The target is a virion structural protein.

Target sequence: MSTTIISKTTPEGRLYRLIQMRDTLPLRVGIGRYTTWAPDNPLDIDEPPDRPIPQDPAFLSTQVILRPHRVSLAYRVESGGDIIQGDQRWNIIPNGRADLTSLLGLLPQALYVEAIVSGEQVPGAFRSASLLTDVVLQTGANTNADFWLPGEWLDTGPAQMALLFTPVTHATPTDRTRVKFILPI

Starting minibinder sequence: MEKVREVAEELYKLGEEIAEKYPNVRFVEPLTYKYTNRNGKSKTYIVELDMLFKDGDDVEWVYITVSIKD

Modelled complex:
């Protein structure tokens, strides 16, 4: 005879962990320096490569770290959706308007993370952004700041995910670009 | 008592009115953030209503923003 052990995550357990991540995970957004990448097509140097992110640290070299402006839960939908990422469709759940019973009904499966980067923070071009959870700030850095510049952190930590996109250029300090991540759990 | 909170509530009501009238529209609760320059002398608050307009399987994000100087 053999003994069978079956292990299952409950909907409540998953939801509780996701809420804990939303509320306590020290999420940050790194904005990459504008760097040349090796394009898939040499005649189209602005298109991001459709290949695994290289292990070269300069590929995602970070010039600014931002505190996220919005962190919410998100759930998958089969059609429509507020955002499409990773060939999947997602609806964002507003913070402060959903109780635990309503969240159990939706069964969220991801975090939605948004940061708004200004021309003052990045006064030129960039073509990548990263989602960070393990940023180590420099001794004496302002932990309550909205953003950090080089020299204010010791270590970005590994990226949880990255966005690669056609270059964006900020011409003025008041230009704004919204960077949006879906982090599936 | 801050003008920022009052603007956020008015934008929320606007989002509700638009979503009630147009079934292809959703919205996200208003986002409030501070826009401070590097020397900290200029303080501007942004209150933003994010609306999502469905067109078939496509969604277009539309932003209504109010800038409030301190």
């Amino acid at each position: 005879m053999s003994t069978t052990i079956i292990s299952k995550t409950t909907p409540e357990g998953r939801l509780y962990r996701l809420i804990q991540m939303r509320d306590t995970l020290p999420l940050r957004v790194g904005i990459g320096r504008y760097t040349t990448w090796a394009p898939d097509n040499p005649l189209d140097i602005d298109e991001p490569p459709d290949r695994p992110i290289p292990q070269d640290p300069a590929f995602l070299s970070t010039q600014v770290i931002l505190r996220p402006h919005r962190v919410s839960l998100a759930y998958r939908v089969e059609s429509g959706g507020d955002i499409i990422q990773g060939d999947q469709r997602w609806n964002i759940i507003p913070n402060g308007r959903a109780d635990l019973t309503s969240l159990l009904g939706l069964l969220p499966q991801a975090l939605y993370v948004e940061a708004i980067v200004s021309g003052e923070q990045v006064p030129g071009a960039f073509r990548s952004a990263s989602l960070l959870t393990d940023v180590v700030l420099q001794t004496g850095a302002n932990t309550n700041a909205d953003f950090w510049l080089p020299g204010e952190w010791l270590d970005t930590g590994p990226a949880q995910m990255a966005l690669l996109f056609t270059p964006v250029t900020h011409a003025t300090p008041t230009d704004r670009t919204r960077v949006k991540f879906i982090l599936p759990i | 008592m801050e003008k920022v909170r009052e603007v956020a509530e008015e934008l929320y009501k606007l989002g509700e009115e638009i979503a009630e009238k147009y079934p292809n529209v959703r919205f996200v609760e208003p986002l409030t953030y501070k826009y401070t320059n590097r020397n900290g002398k200029s303080k501007t608050y942004i209150v933003e209503l994010d609306m999502l307009f469905k067109d078939g399987d496509d969604v277009e994000w539309v932003y209504i923003t109010v800038s409030i100087k301190d």

Every structure and every effect on binding described here is computed rather than measured.

What is the best estimate of whether Tyr12Glu in the binder strengthens, weakens or preserves binding?

Prediction: It strengthens binding, by this estimate. Tyr12, on the binder's helix, lies against the target's Arg97 and hydrogen-bonds to it. Glutamate makes no lasting contact, so the contacts do not explain the gain, although a negative charge near that arginine may help. This candidate becomes the baseline, the best design so far, on which further substitutions are made.

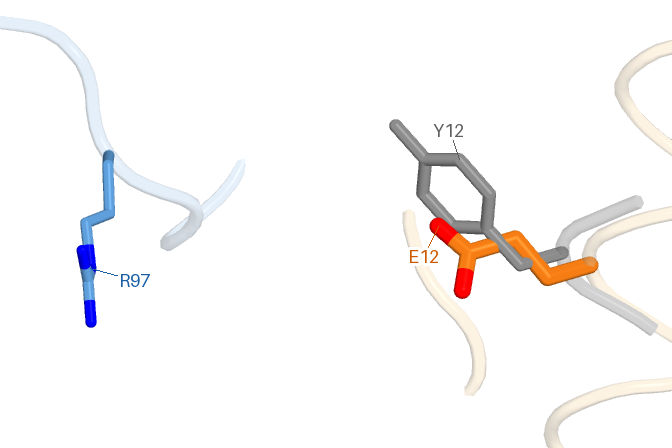
Tyr12Glu is shown near the target's Arg97, with the old side chain gray, the new one orange and the target residue blue. Here and below, any dashes link polar atoms that lie close in one sampled model; the text follows the consensus of the predictions, so the two can differ.

Does the binder bind the target better with Glu29His?

Prediction: No, it is expected to bind far worse. From a binder loop, Glu29 forms a salt bridge and a backbone hydrogen bond with the target's Arg70, rests against Pro94 and Asn95, and hydrogen-bonds to the Asn95 backbone. With histidine, the binder cannot be placed reliably. Losing the negative charge that pairs with the arginine is a plausible cause.

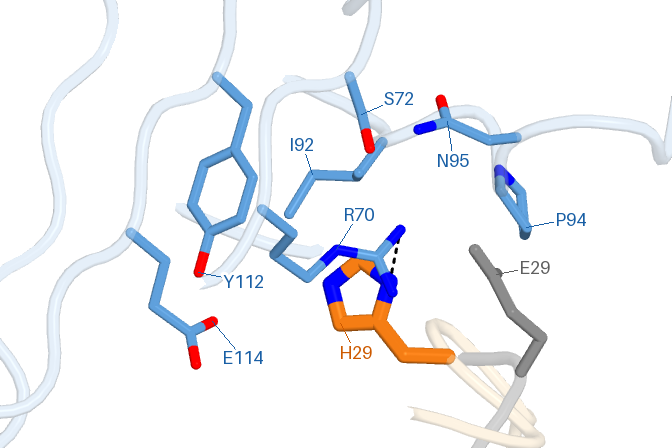
Glu29His is shown with target residues including Arg70, Pro94 and Asn95.

Is the Glu48Asp candidate worse at binding than the baseline?

Prediction: No, their computed binding is comparable. On the binder's third strand, Glu48 pairs with the target's Arg178 but lies near its like-charged Glu114. The shorter aspartate keeps the salt bridge, adds one to the target's Arg176 and avoids that close approach. These apparent gains bring no net advantage, suggesting that either acid serves here. Glu48 stays.

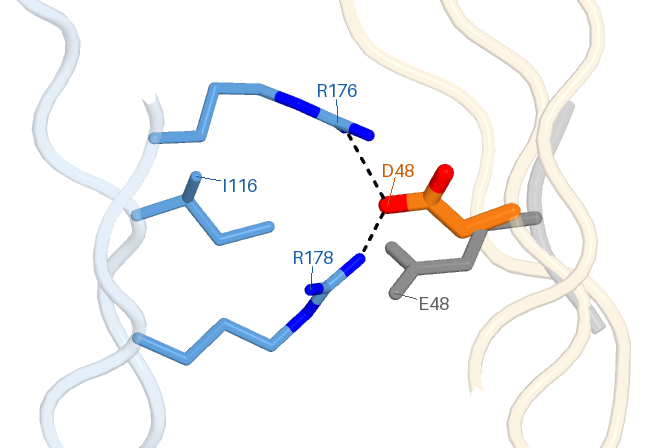
Glu48Asp is shown beside the target's Ile116, Arg176 and Arg178.

Is there any binding benefit from Tyr63Glu?

Prediction: None, it is a large predicted liability. Tyr63, on the binder's fourth strand, leans on the target's Arg178 and hydrogen-bonds to its Lys180. Glutamate might seem suited to these positive neighbours, yet the candidate has no dependable bound arrangement. The site probably needs the reach and flat surface of the tyrosine ring, which charge alone cannot replace.

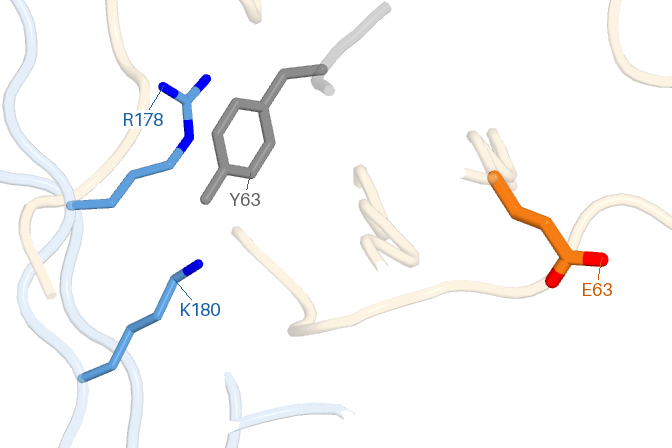
Tyr63Glu is overlaid on the baseline's pose, beside the target's Arg178 and Lys180.

Can Asn37Ser + Asp50Glu be regarded as beneficial for engaging the target?

Prediction: Yes, the pair is modelled as beneficial. In a binder loop, Asn37 rests on the target's Glu120, whereas serine only grazes Glu120 and Phe147. On the third strand, Glu50 keeps the aspartate's salt bridge to the target's Arg70 and remains near its Glu114.

Elsewhere, binder Phe27 settles against target Pro94 and the backbone of binder Thr36 bonds to target Asp146, while binder Val28 leaves target Arg70. The longer acid may allow a better overall fit, but neither substitution can be credited alone. Both enter the baseline.

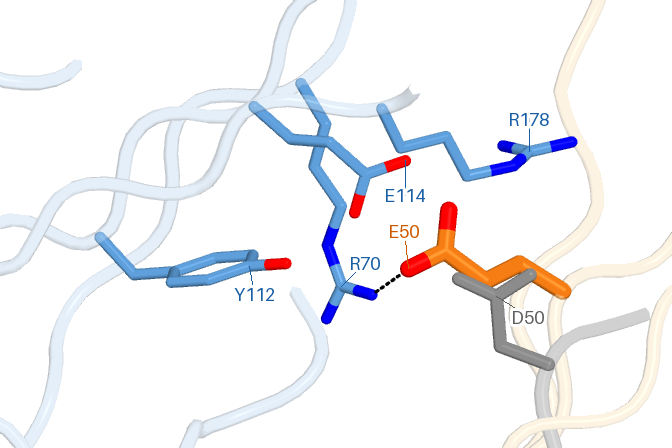
Asp50Glu is shown with the target's Arg70, Tyr112, Glu114 and Arg178.

Is Arg26Gly estimated to strengthen, weaken or preserve binding?

Prediction: It weakens binding, by this estimate. Arg26, on the binder's first strand, lies against the target's Asp82 and Asn91, forms a salt bridge with that aspartate and hydrogen-bonds to the backbone of target Ile92. Glycine has no side chain to do this and may also loosen the strand. New contacts elsewhere, including a salt bridge from binder Glu16 to target Arg97, do not make up the loss.

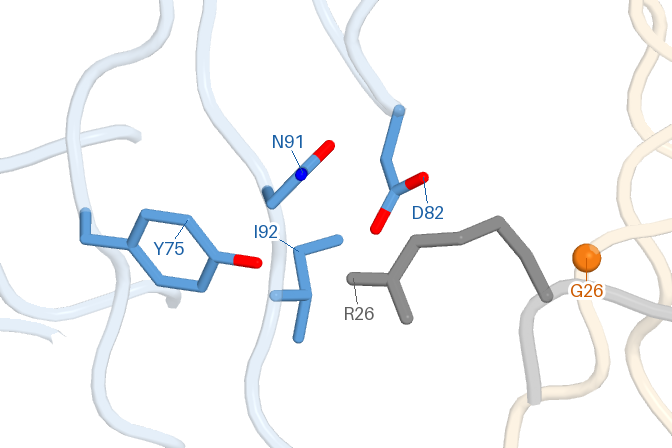
Arg26Gly is shown with the target's Tyr75, Asp82, Asn91 and Ile92.

Does the binder hold the target better with Trp61Phe?

Prediction: No, its modelled binding is worse. Trp61, on the binder's fourth strand, covers the target's Ile92 and Lys180, while the smaller phenylalanine merely brushes the lysine. The salt bridge between binder Glu29 and target Arg70 also disappears. An aromatic ring alone seems insufficient, perhaps because the gap calls for tryptophan's breadth.

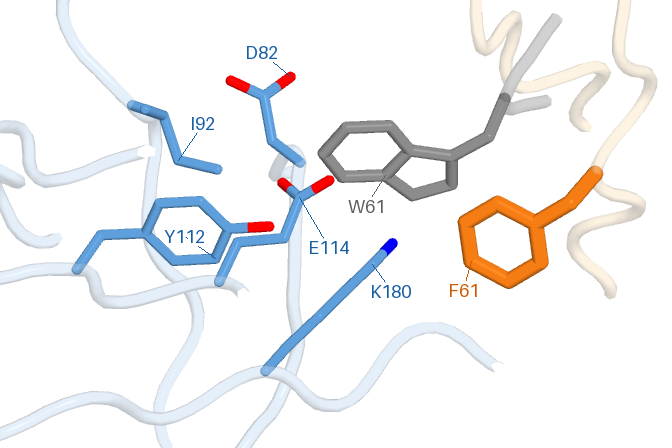
Trp61Phe is shown with target residues including Asp82, Ile92 and Lys180.

Is the Ser67Ala candidate a poorer binder than the baseline?

Prediction: No, they are expected to be comparable. Ser67, on the binder's fourth strand, only skims the target's Arg176, and alanine makes no persistent contact. The hydroxyl therefore appears to contribute little. The baseline keeps serine.

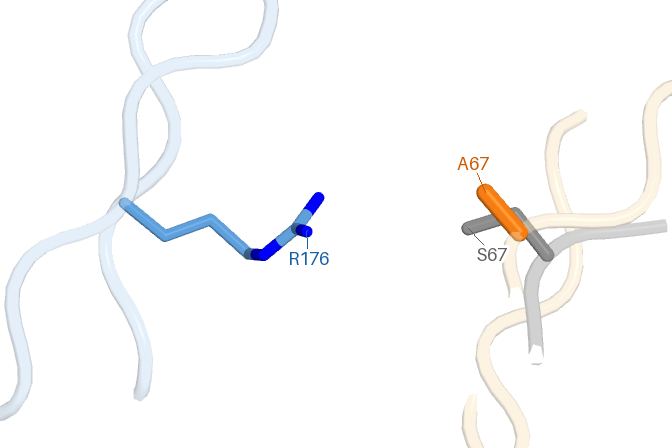
Ser67Ala is shown near the target's Arg176.

Does any binding benefit come from Phe27Ile?

Prediction: None, it is a computed liability. On the binder's first strand, Phe27 sits against the target's Ile92 and Pro94, a nonpolar patch. Isoleucine is also hydrophobic and generally suits strands, but it fails to stay in touch with the target. Its shorter, branched side chain probably cannot reach the surface that the ring covers.

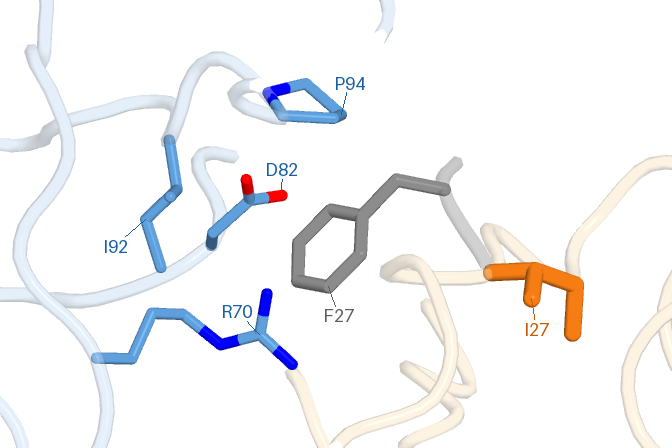
Phe27Ile is shown with the target's Arg70, Asp82, Ile92 and Pro94.

Can Tyr33Thr + Arg38Tyr be considered beneficial for engaging the target?

Prediction: No, the pair is predicted to be detrimental. Tyr33, on the binder's second strand, lies across the target's His69 and Ile116, and threonine trades this packing for a hydrogen bond to the histidine. In the following loop, Tyr38 preserves the arginine's contact with target Leu149 but loses its hydrogen bond to the backbone of target Gln121. Either loss could be responsible, since the substitutions are not tried separately.

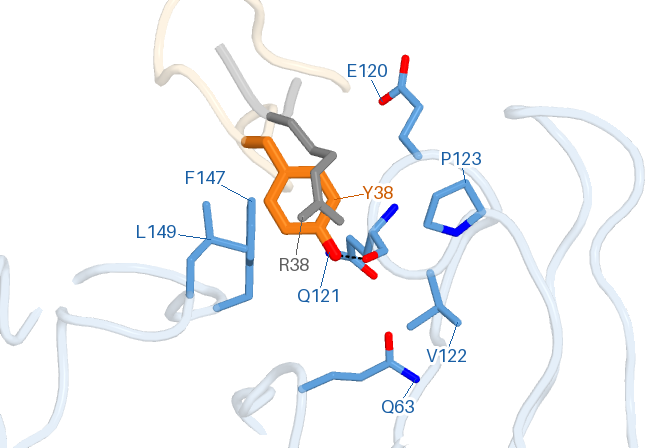
Arg38Tyr is shown with target residues including Glu120, Gln121, Phe147 and Leu149.

By the best estimate, does Thr36Tyr strengthen, weaken or preserve binding?

Prediction: It weakens the modelled binding. Thr36, on the binder's second strand, hydrogen-bonds to the target's Asp146 through both backbone and side chain. Tyrosine gives up these bonds for a glancing contact with target Phe147. A hydroxyl held close to the backbone seems to suit the aspartate better than one at the far end of a ring.

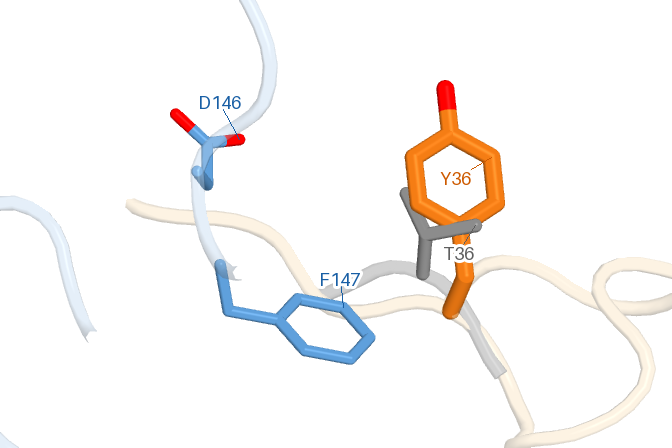
Thr36Tyr is shown beside the target's Asp146 and Phe147.

Does the binder bind better with Lys54Pro?

Prediction: No, it is predicted to bind worse. Lys54, on the binder's third strand, has only faint contact with the target's Gly80, Gly81, Asp82 and Asn91, and proline loses even that. The backbone bond from binder Thr36 to target Asp146 goes too. Proline lacks an amide hydrogen and restricts the backbone, so it may distort this strand, and removing a positive charge near an aspartate may add to the cost.

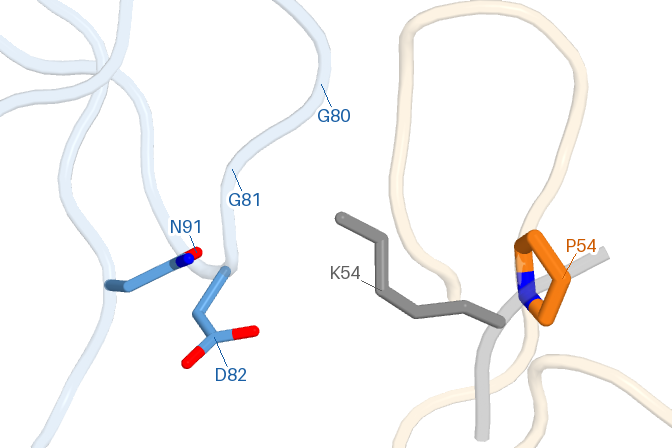
Lys54Pro is shown with the target's Gly80, Gly81, Asp82 and Asn91.

Is the Arg26Ile + Glu29Asp candidate worse at binding than the baseline?

Prediction: Yes, its computed binding is far worse. In the baseline, binder Arg26 pairs with target Asp82 and binder Glu29 with target Arg70, and each also hydrogen-bonds to the target's backbone. Isoleucine removes the positive charge, while aspartate keeps the negative one on a shorter arm. No trustworthy complex emerges, so new contacts cannot be read. Earlier candidates suggest that both positions are sensitive, but the share of each here is unknown.

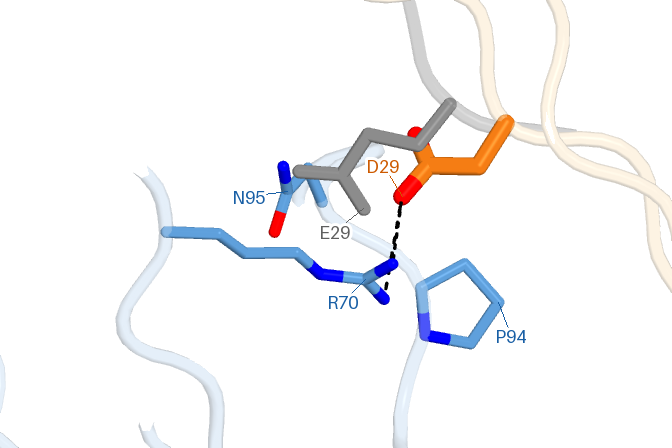
Glu29Asp is shown with the target's Arg70, Pro94 and Asn95.

Is there any binding benefit from Val28Phe?

Prediction: Yes, a large predicted benefit. Val28, on the binder's first strand, scarcely reaches the target's Arg97. Phenylalanine nestles against the target's Arg70, Ile92 and Pro94, where a broad ring can plausibly bury nonpolar surface and lie along the arginine. Its binder neighbour Phe27 shifts from target Pro94 to target Arg97, adding a backbone hydrogen bond, and binder Glu12 now forms a salt bridge with Arg97 too. The gain may reflect both the ring and this rearrangement. Phe28 joins the baseline.

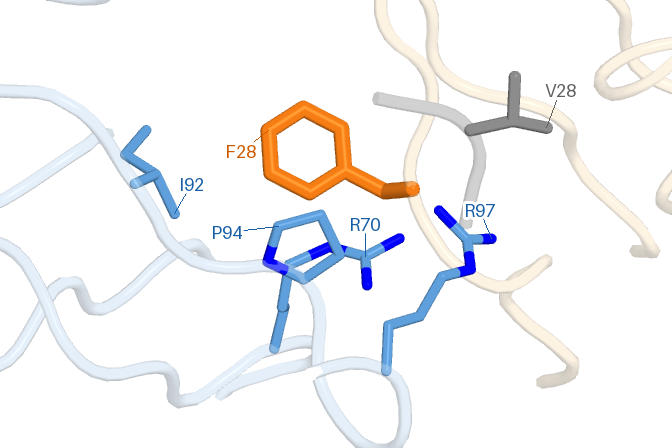
Val28Phe is shown with the target's Arg70, Ile92, Pro94 and Arg97.

Can Leu31Tyr be regarded as beneficial for engaging the target?

Prediction: No, it is modelled as strongly detrimental. Leu31, on the binder's second strand, fits against the target's His69 and Arg70, while tyrosine retains only the histidine contact. Hydrogen bonds from the binder's Phe27 backbone to target Arg97 and from binder Glu29 to target Asn95 are also lost. The longer, more rigid side chain may be too bulky here, unsettling its neighbours.

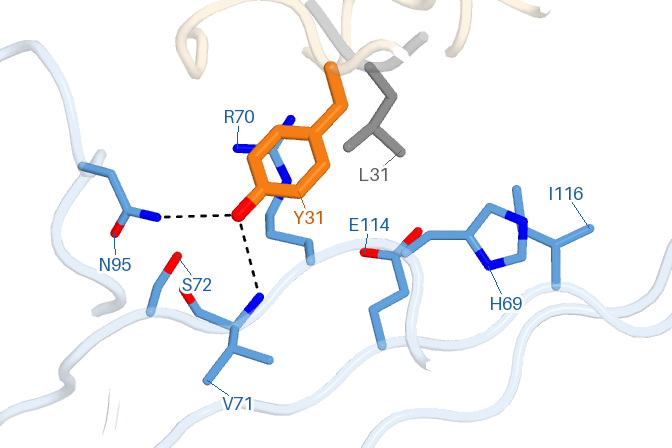
Leu31Tyr is shown with target residues including His69, Arg70 and Asn95.

Would Lys34Pro be estimated to strengthen, weaken or preserve binding?

Prediction: It preserves binding, by this estimate. Lys34, on the binder's second strand, hardly meets the target's Asp146. Proline rests against that residue, and binder Tyr35 gains a hydrogen bond to the backbone of target Pro173, without a net advantage. The binder apparently accommodates proline more easily here than at position 54. Lys34 stays.

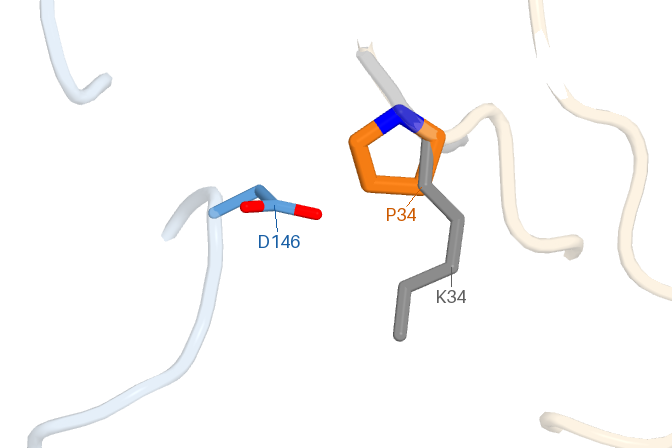
Lys34Pro is shown beside the target's Asp146.

Which design comes out best overall?

It carries Tyr12Glu + Val28Phe + Asn37Ser + Asp50Glu. Its predicted binding is far better than that of the starting design, and its interface is modelled with confidence.

Final sequence: MEKVREVAEELEKLGEEIAEKYPNVRFFEPLTYKYTSRNGKSKTYIVELEMLFKDGDDVEWVYITVSIKD

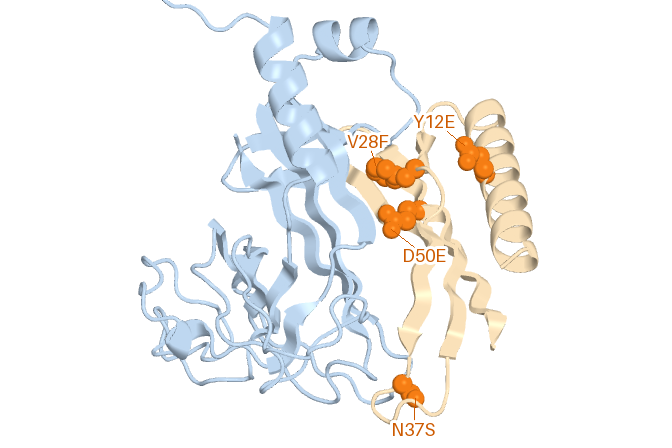
The whole final complex is shown with the target pale blue, the binder pale orange and the side chains that differ from the start as orange spheres.

What does this target want from a binder?

The predictions favor close packing around the target's His69, Arg70, Ile92, Pro94 and Arg97, supplied by phenylalanines at binder positions 27 and 28 and leucine at 31. They also favor long, charged side chains on either side of those rings, with binder Arg26 facing target Asp82 and binder Glu29 facing target Arg70. Large aromatics, the binder's Trp61 and Tyr63, suit the target's Lys180 and Arg178, while a compact threonine at 36 suits its Asp146.

Acids at binder positions 12, 48 and 50 complement the target's arginines, and either acid serves at 48. The binder's Ser37 and Glu50 are supported only as a pair, as is keeping Tyr33 and Arg38.

In the binder, the predictions argue against removing the charges at 26 or 29, shrinking or replacing the rings at 27, 61 or 63, putting tyrosine at 31 or 36, and placing proline at 54.